Biochemist: A lysine juts from one helix of this site, right beside a stretch of hydrophobic side chains. It belongs to the target, an RpiR family transcriptional regulator from Enterobacteriaceae, and the binder is a 92-residue miniprotein.

Target sequence: MAFDEAPQDVVNKVFNITLRTIMEGQSIVNVDEIHRAARFFYQARQRDLYGAGGSNAICADVQHKFLRIGVRCQAYPDAHIMMMSASLLQEGDVVLVVTHSGRTSDVKAAVELAKKNGAKIICITHSYHSPIAKLADYIICSPARKRRY

Starting binder: KRRREGEEEKKWEKIVKLLLFALLLSQIDGIMRALADDDDGFSARVFRPFHKLQALLSRQFDSHLDDDDDDDDVVDFVFSGVIDPLARVAQR

Here is the predicted structure of the unmutated complex.
């Protein structure tokens, strides 16, 4: 498919789809939930960031940006170390999960353990009703809308 | 003294902006995955523009985040730092 399209047409398609999706997500984002999640994230004792695949790069970038504004947090891209950190969490701690599908098994296991230990879960996802999103105390989601909606 | 409360509220609001930014990066990654899964997905020729877009937005967001002139309007912050740059590229 990409071999048949001119490079500029592919770029235009990518950017137009991305812009449209972001603008649609902006109109339905629950701002009050984001503010509540942010307040808890700021006040937390320890802040873990979990992701997998492409979401790991997002967690790393976001960790860097949090450090820029003076907020310490730690991204854990390795599943074994993620589980070890989750086992040490307690009430007053927070996990920020960045997940596309909400179904990555290693991430789900770490989130389950963190929640069992009393941590609050903030989930950034595309899939509002996914297994990982169902574990969250705060869901930050921009789900795809149907055209007729 | 209320100085601590004022500084705490500024950081809290920057955290809101960072959570929104993380959502936006996740949306971009999700679009890339959906298109890669659909009808053979995207080739390396398509992944490269997506990665360049993410890097551009991350750099624009860094500059926007460092600007202390930004009032507490989260919507204007996202437009100025993310949506407007994306819209300019998409109009080409």

How should I read the results?

Structural biologist: Every structure and binding effect here is computed, and none is measured. Each mutant is built on the current lead and compared with it, beginning with the starting binder.

Biochemist: In binder helices 2 and 3, Phe50 rests on target Val14 and Val89 on target Phe15. Does F50L/V89W reduce predicted affinity?

Structural biologist: No, it stays about level, so the lead is unchanged. Leu50 has no steady contact, while Trp89 reaches target Val11 as well as Phe15. The gain may offset the loss.

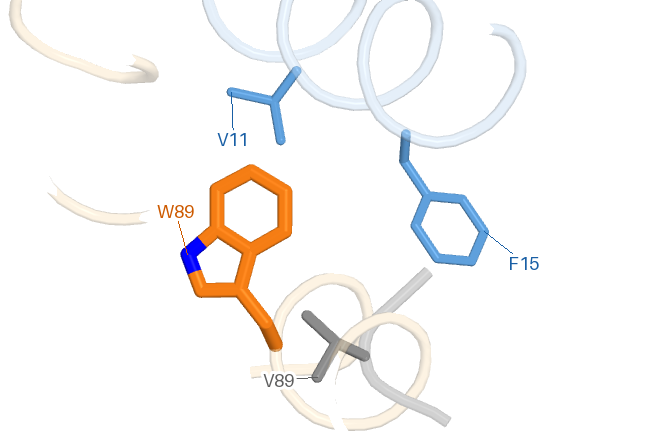
V89W near target Val11 and Phe15, with the old side chain gray, the new one orange and target residues blue. In every panel, a dashed line is a polar contact in that particular model; some don't hold up in repeat predictions, and the text doesn't count them.

Biochemist: Binder Leu23, in helix 1, sits against target Ile124, Ile140, Cys141 and Ser142. Leu65, in helix 2, meets target Lys65 and Ile69. Would L23V/L65N strengthen the grip?

Structural biologist: No, the predicted grip weakens. Val23 keeps only the isoleucines, and Asn65 has no lasting partner. Both edits remove hydrophobic surface, so either could be responsible.

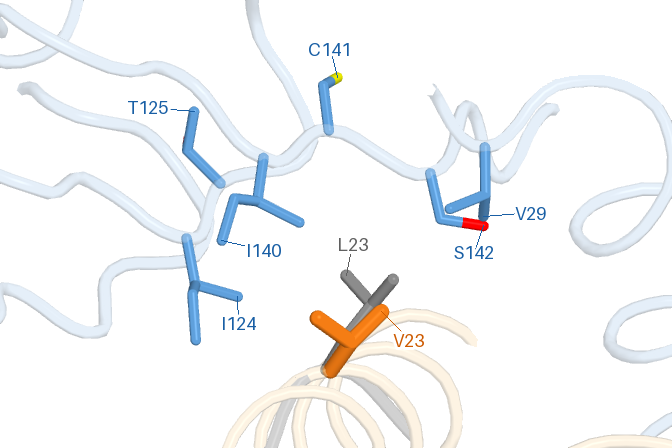
L23V with target Ile124, Ile140, Cys141 and Ser142.

Biochemist: L24F/L65E changes that same Leu65, plus binder Leu24, which touches target Ile22. Is it expected to raise or lower binding?

Structural biologist: Lower it sharply, with no reliable bound arrangement emerging. Phenylalanine might crowd target Ile22, and glutamate is a poor partner for Ile69, but those are guesses.

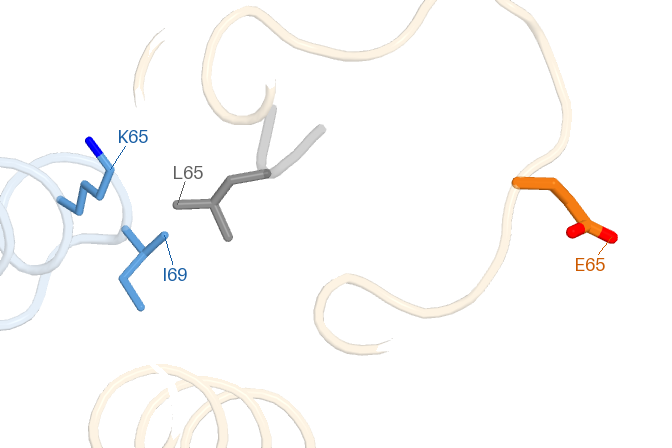
L65E laid onto the lead's pose, beside target Lys65 and Ile69.

Biochemist: Binder Ile31, in helix 1, contacts target Ile17, Thr18 and Thr21, and Leu23 has its pocket by Ile124. Would L23F/I31L lose grip?

Structural biologist: No, the modelled grip is much the same. Phe23 keeps the leucine's partners and adds target Gly25 and Val29, so the pocket seems to accept a ring. Leu31 lets go of Thr21, and binder Gln27 loses its hydrogen bond to target Ser142.

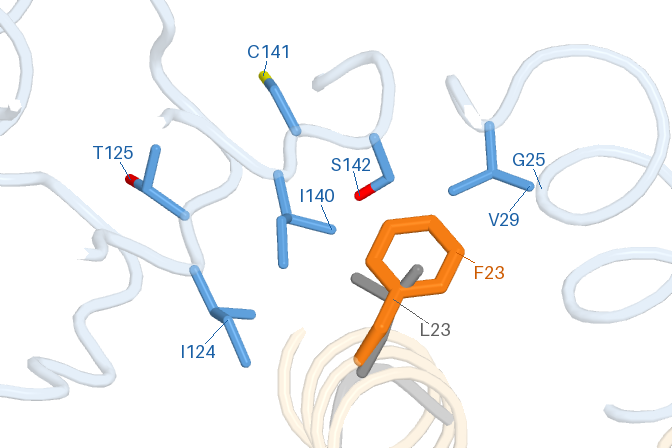
L23F with target Gly25, Val29, Ile124, Ile140, Cys141 and Ser142.

Biochemist: Binder Leu53, in helix 2, lies on target Phe15 and Thr18, and Leu65 on Lys65 and Ile69. Does L53R/L65F reduce affinity?

Structural biologist: Yes, the predicted drop is large, and the binder cannot be placed with confidence. Arginine brings charge to a largely nonpolar patch, a plausible cause, though Phe65 may contribute.

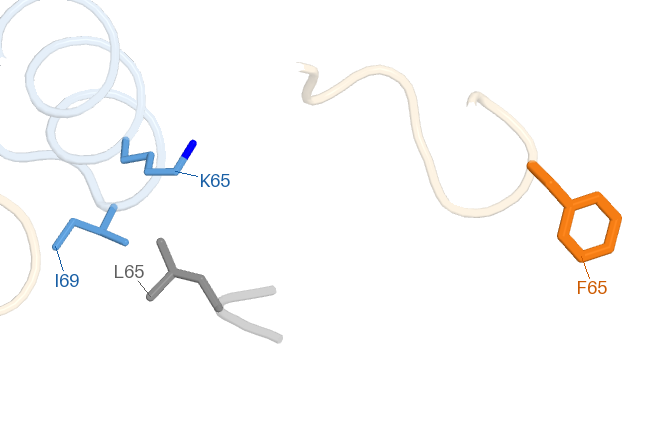
L65F superposed on the lead's pose, near target Lys65 and Ile69.

Biochemist: In binder helix 1, Ala22 only grazes target Ile58, Val62 and Ile124, while Leu24 touches Ile22. Would A22R/L24Y tighten binding?

Structural biologist: No, predicted binding is far weaker. Arg22 pushes in among target Val62, Val98 and Ile124, and Tyr24 still meets Ile22. Burying a charge there is probably costly, although both mutants with a ring at position 24 also fare badly.

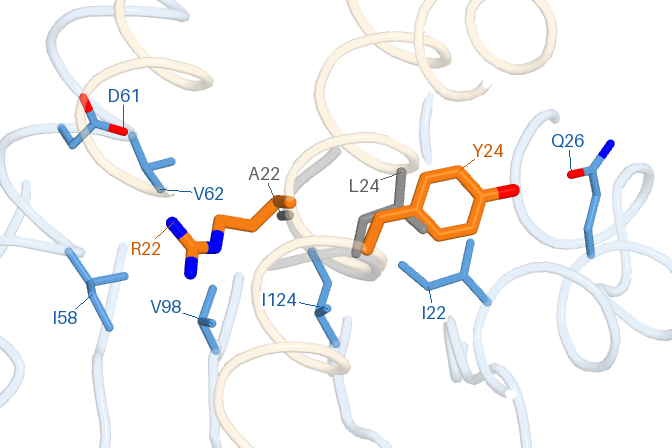
A22R and L24Y with target Ile22, Ile58, Val62, Val98 and Ile124.

Biochemist: Binder Leu19 nestles among target Ala37, Ala38, Leu96 and Ile140. Leu86, in helix 3, covers target Phe15, Thr18 and Leu19. Which way should L19P/L86V move binding?

Structural biologist: Steeply down in the prediction, with no dependable complex. Proline lacks the backbone NH a helix needs and probably distorts helix 1. The shorter Val86 could add to the damage.

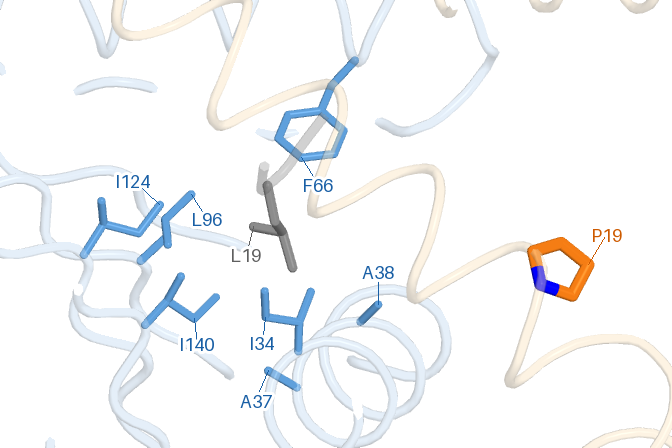
L19P placed on the lead's pose, with target Ala37, Ala38, Leu96 and Ile140.

Biochemist: Binder Leu18, in helix 1, touches target Lys65, Phe66 and Ile69. Ala90, in helix 3, touches target Phe15. Would L18F/A90V loosen the hold?

Structural biologist: No, the computed hold is about equal. Phe18 keeps the same partners and Val90 adds target Asn16, but some contacts fade elsewhere, including binder Phe61 with target Lys65. The extra bulk brings no evident gain.

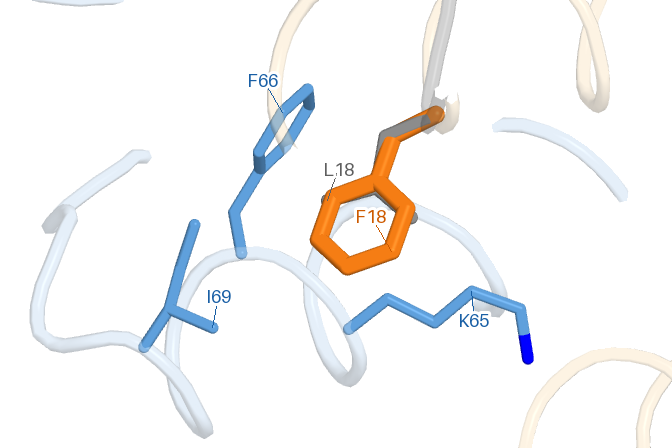
L18F beside target Lys65, Phe66 and Ile69.

Biochemist: In binder helix 2, Val46 brushes target Val10 and Val14, and Ser58 hydrogen-bonds to target Asp61 and Lys65. Does V46F/S58D cost affinity?

Structural biologist: Yes, a great deal by prediction, and no convincing binding mode remains. Aspartate would replace a hydrogen-bond donor with a negative charge beside target Asp61. Repulsion is plausible, but this mutant cannot separate it from the effect of Phe46.

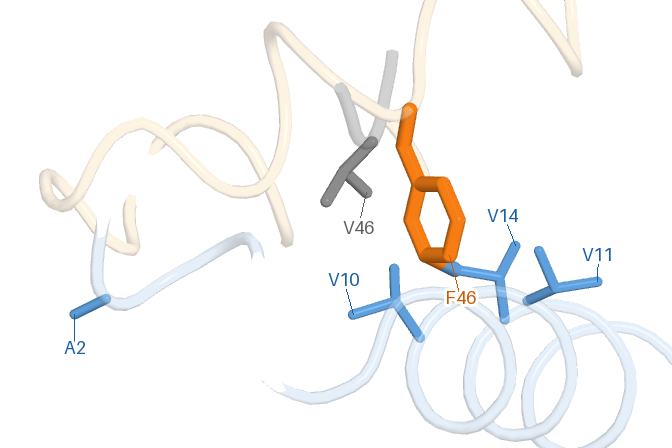
V46F near target Val10, Val11 and Val14.

Biochemist: V46I/D66A changes the lightly engaged Val46 and binder Asp66, which forms a salt bridge with target Arg68. Would it strengthen the grip?

Structural biologist: No, predicted binding stays roughly where it is. Ile46 touches target Met1, and Ala66 makes no stable contact. That salt bridge seems dispensable, perhaps because binder Asp62 also pairs with Arg68.

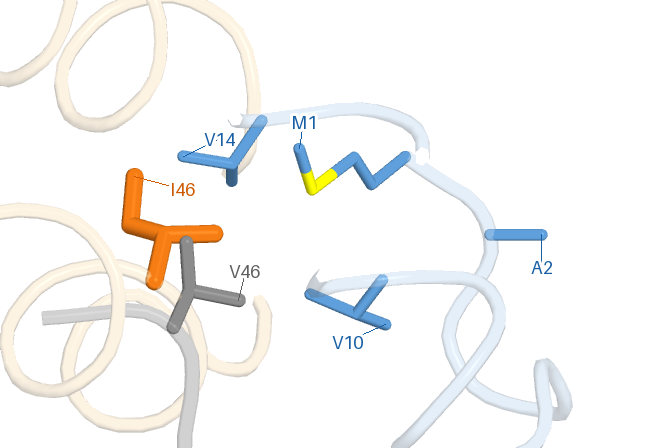
V46I with target Met1, Val10 and Val14.

Biochemist: That Asp62 pairs with target Lys65 too, and binder Leu18 lies against Lys65, Phe66 and Ile69. Should L18W/D62K raise or lower binding?

Structural biologist: Lower it greatly, most likely, as the model finds no trustworthy placement. Lys62 would face the positive charges that aspartate complements, and tryptophan may be too big for position 18.

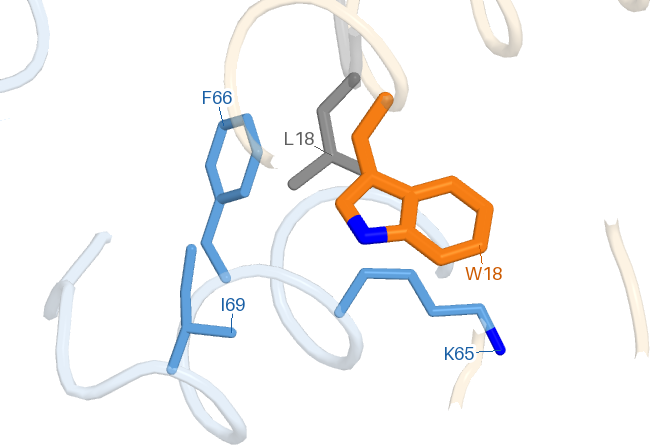
L18W near target Lys65, Phe66 and Ile69.

Biochemist: Binder Gln27, in helix 1, touches target Ile22 and hydrogen-bonds to Ser142 and the Thr21 backbone. Val46 skims target Val10 and Val14. Would Q27H/V46Y lose grip?

Structural biologist: No, the expected grip holds steady. His27 keeps the Ser142 bond and leans on target Thr21 and His126, while Tyr46 meets Val10. Since a ring is tolerated at 46, suspicion in the earlier V46F/S58D mutant shifts toward the aspartate.

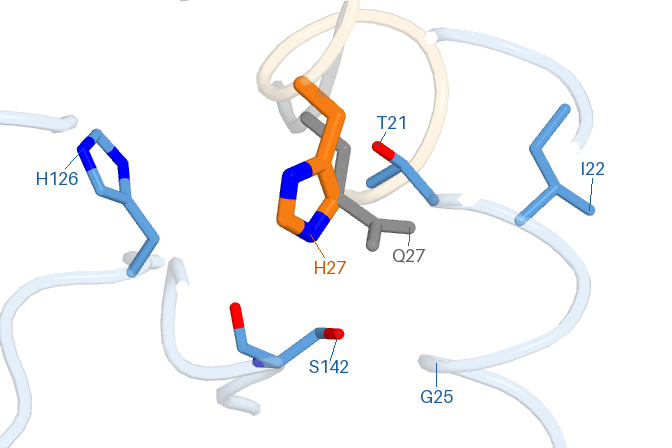
Q27H with target Thr21, Ile22, His126 and Ser142.

Biochemist: Binder Leu19 fills the hollow by target Ala37, Ala38, Leu96 and Ile140, and Ile31 lies along Ile17, Thr18 and Thr21. Does L19V/I31K reduce affinity?

Structural biologist: Yes, predicted affinity falls. Val19 reaches only target Ile34, and Lys31 scarcely meets Thr21. Both positions give up nonpolar packing, which probably explains the decline.

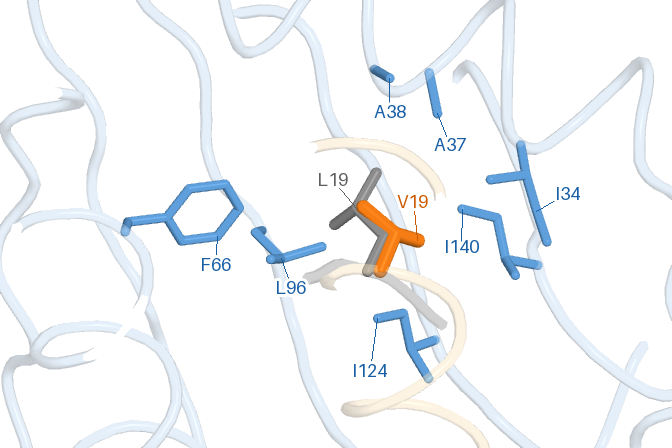
L19V with target Ile34, Ala37, Ala38, Leu96 and Ile140.

Biochemist: Binder Phe42, in helix 2, has no steady target contact, whereas Leu18 meets Lys65, Phe66 and Ile69. Would L18V/F42Y strengthen the grip?

Structural biologist: Yes, predicted binding improves, and this becomes the current lead. Val18 keeps target Lys65 and Phe66 but releases Ile69, and Tyr42 remains unengaged. Binder Leu19 gains target Phe66, Leu25 gains Asp61, and Leu56 gains Phe15. A smaller residue at 18 may let the helices settle differently, though neither edit is isolated.

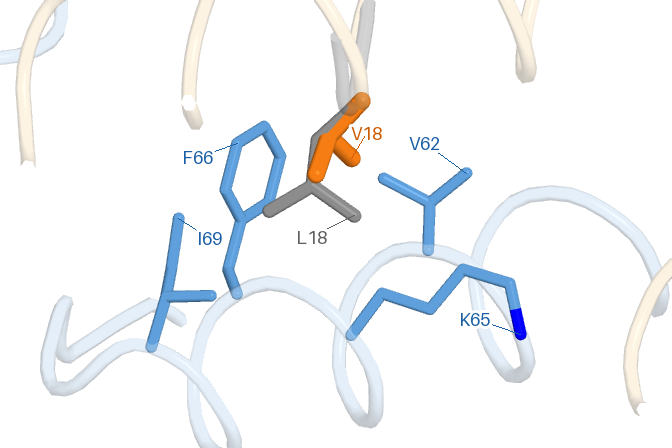
L18V with target Val62, Lys65, Phe66 and Ile69.

Biochemist: In this lead, binder Leu35 in helix 1 just brushes target Met1, and Asp66 is the partner of target Arg68. Is L35F/D66A expected to raise or lower binding?

Structural biologist: Neither, most likely, so the lead stands. Phe35 reaches target Ile17 and Tyr149, Ala66 has no persistent contact, and binder Asp62 pairs with Arg68. Again Asp66 looks expendable.

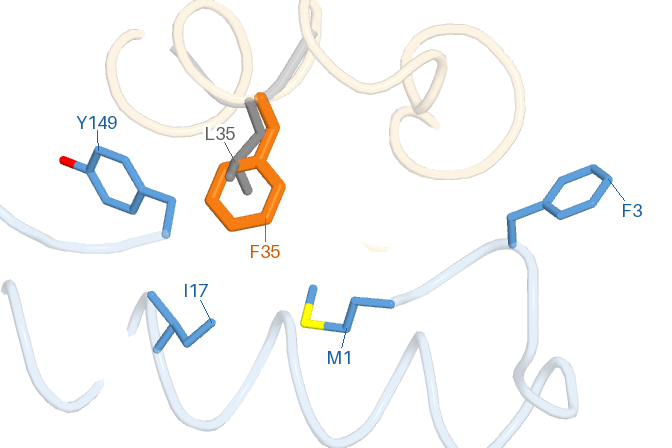
L35F with target Met1, Phe3, Ile17 and Tyr149.

Biochemist: Binder Phe61 rests on target Lys65, and Leu23 still contacts Ile124, Ile140, Cys141 and Ser142. Would L23V/F61Y lose grip?

Structural biologist: Yes, the modelled grip loosens. Tyr61 stays on Lys65, but Val23 loses Ile140 and Cys141. Both Val23 mutants decline while the Phe23 mutant holds level, suggesting that valine underfills this pocket.

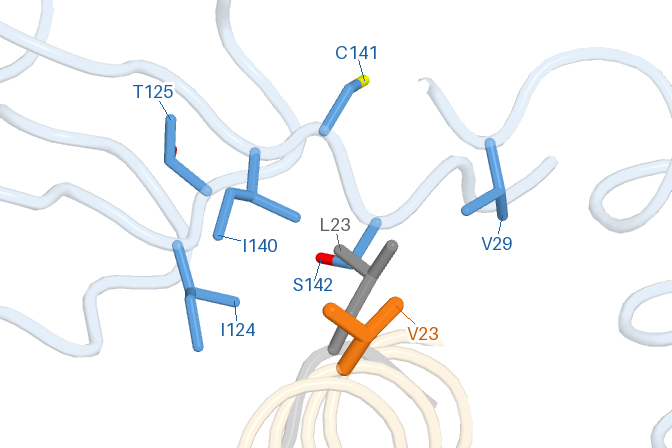
L23V with target Ile124, Ile140, Cys141 and Ser142.

Biochemist: In binder helix 1, Lys11 lies against target Tyr42, and Val16 against Ile34, His35 and Ala38. Does K11L/V16A reduce affinity?

Structural biologist: No, predicted affinity rises, making this the current lead. Leu11 keeps target Tyr42 and adds Ile69 and Val71, a nonpolar patch that probably suits leucine better than lysine. Ala16 only skims the valine's partners, perhaps leaving room for the new hydrogen bond from binder Glu13 to target His35. The credit cannot be divided between the edits.

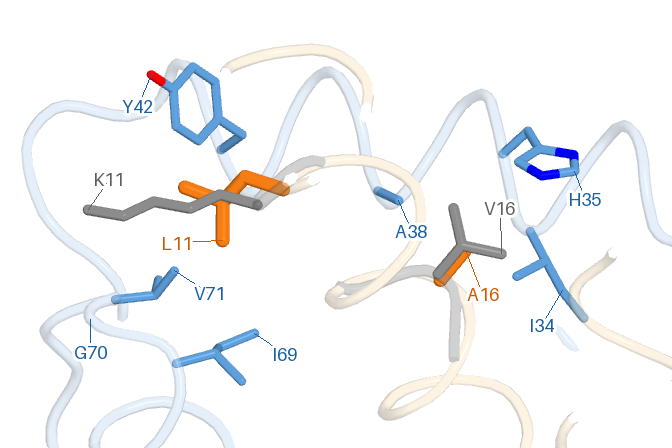
K11L and V16A with target Ile34, His35, Ala38, Tyr42, Ile69 and Val71.

Biochemist: Which design is best overall?

Structural biologist: The one carrying K11L/V16A/L18V/F42Y. It is predicted to bind far better than the start, with a confidently modelled interface.

Final binder: KRRREGEEEKLWEKIAKVLLFALLLSQIDGIMRALADDDDGYSARVFRPFHKLQALLSRQFDSHLDDDDDDDDVVDFVFSGVIDPLARVAQR

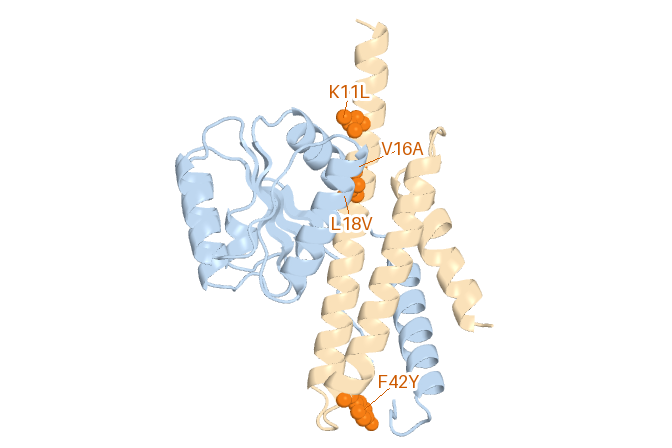
The final complex, with the target pale blue, the binder pale orange and the side chains that differ from the start as orange spheres.

Biochemist: So what does this target want from a binder?

Structural biologist: The predictions favor a hydrophobic face on binder helix 1. Leu11 and Ile15 cover the patch around target Tyr42 and Val71, Leu19 reaches Leu96 and Ile140, and position 23 needs leucine's reach toward Ile124 and Cys141, with phenylalanine tolerated. The best design has small side chains at 16 and 18. Binder Leu53 and its neighbors cover target Phe15, while Ser58 and the acidic Asp62 meet the charged edge formed by target Asp61, Lys65 and Arg68, with Leu65 alongside on Ile69.

Because the edits come in pairs, the warnings are inferences. The predictions argue against proline within helix 1, valine at 19 or 23, positive charge at 22, 31, 53 or 62, aspartate at 58, rings at 24, tryptophan at 18, and replacing Leu65. Binder positions 35, 46 and 66 appear more forgiving.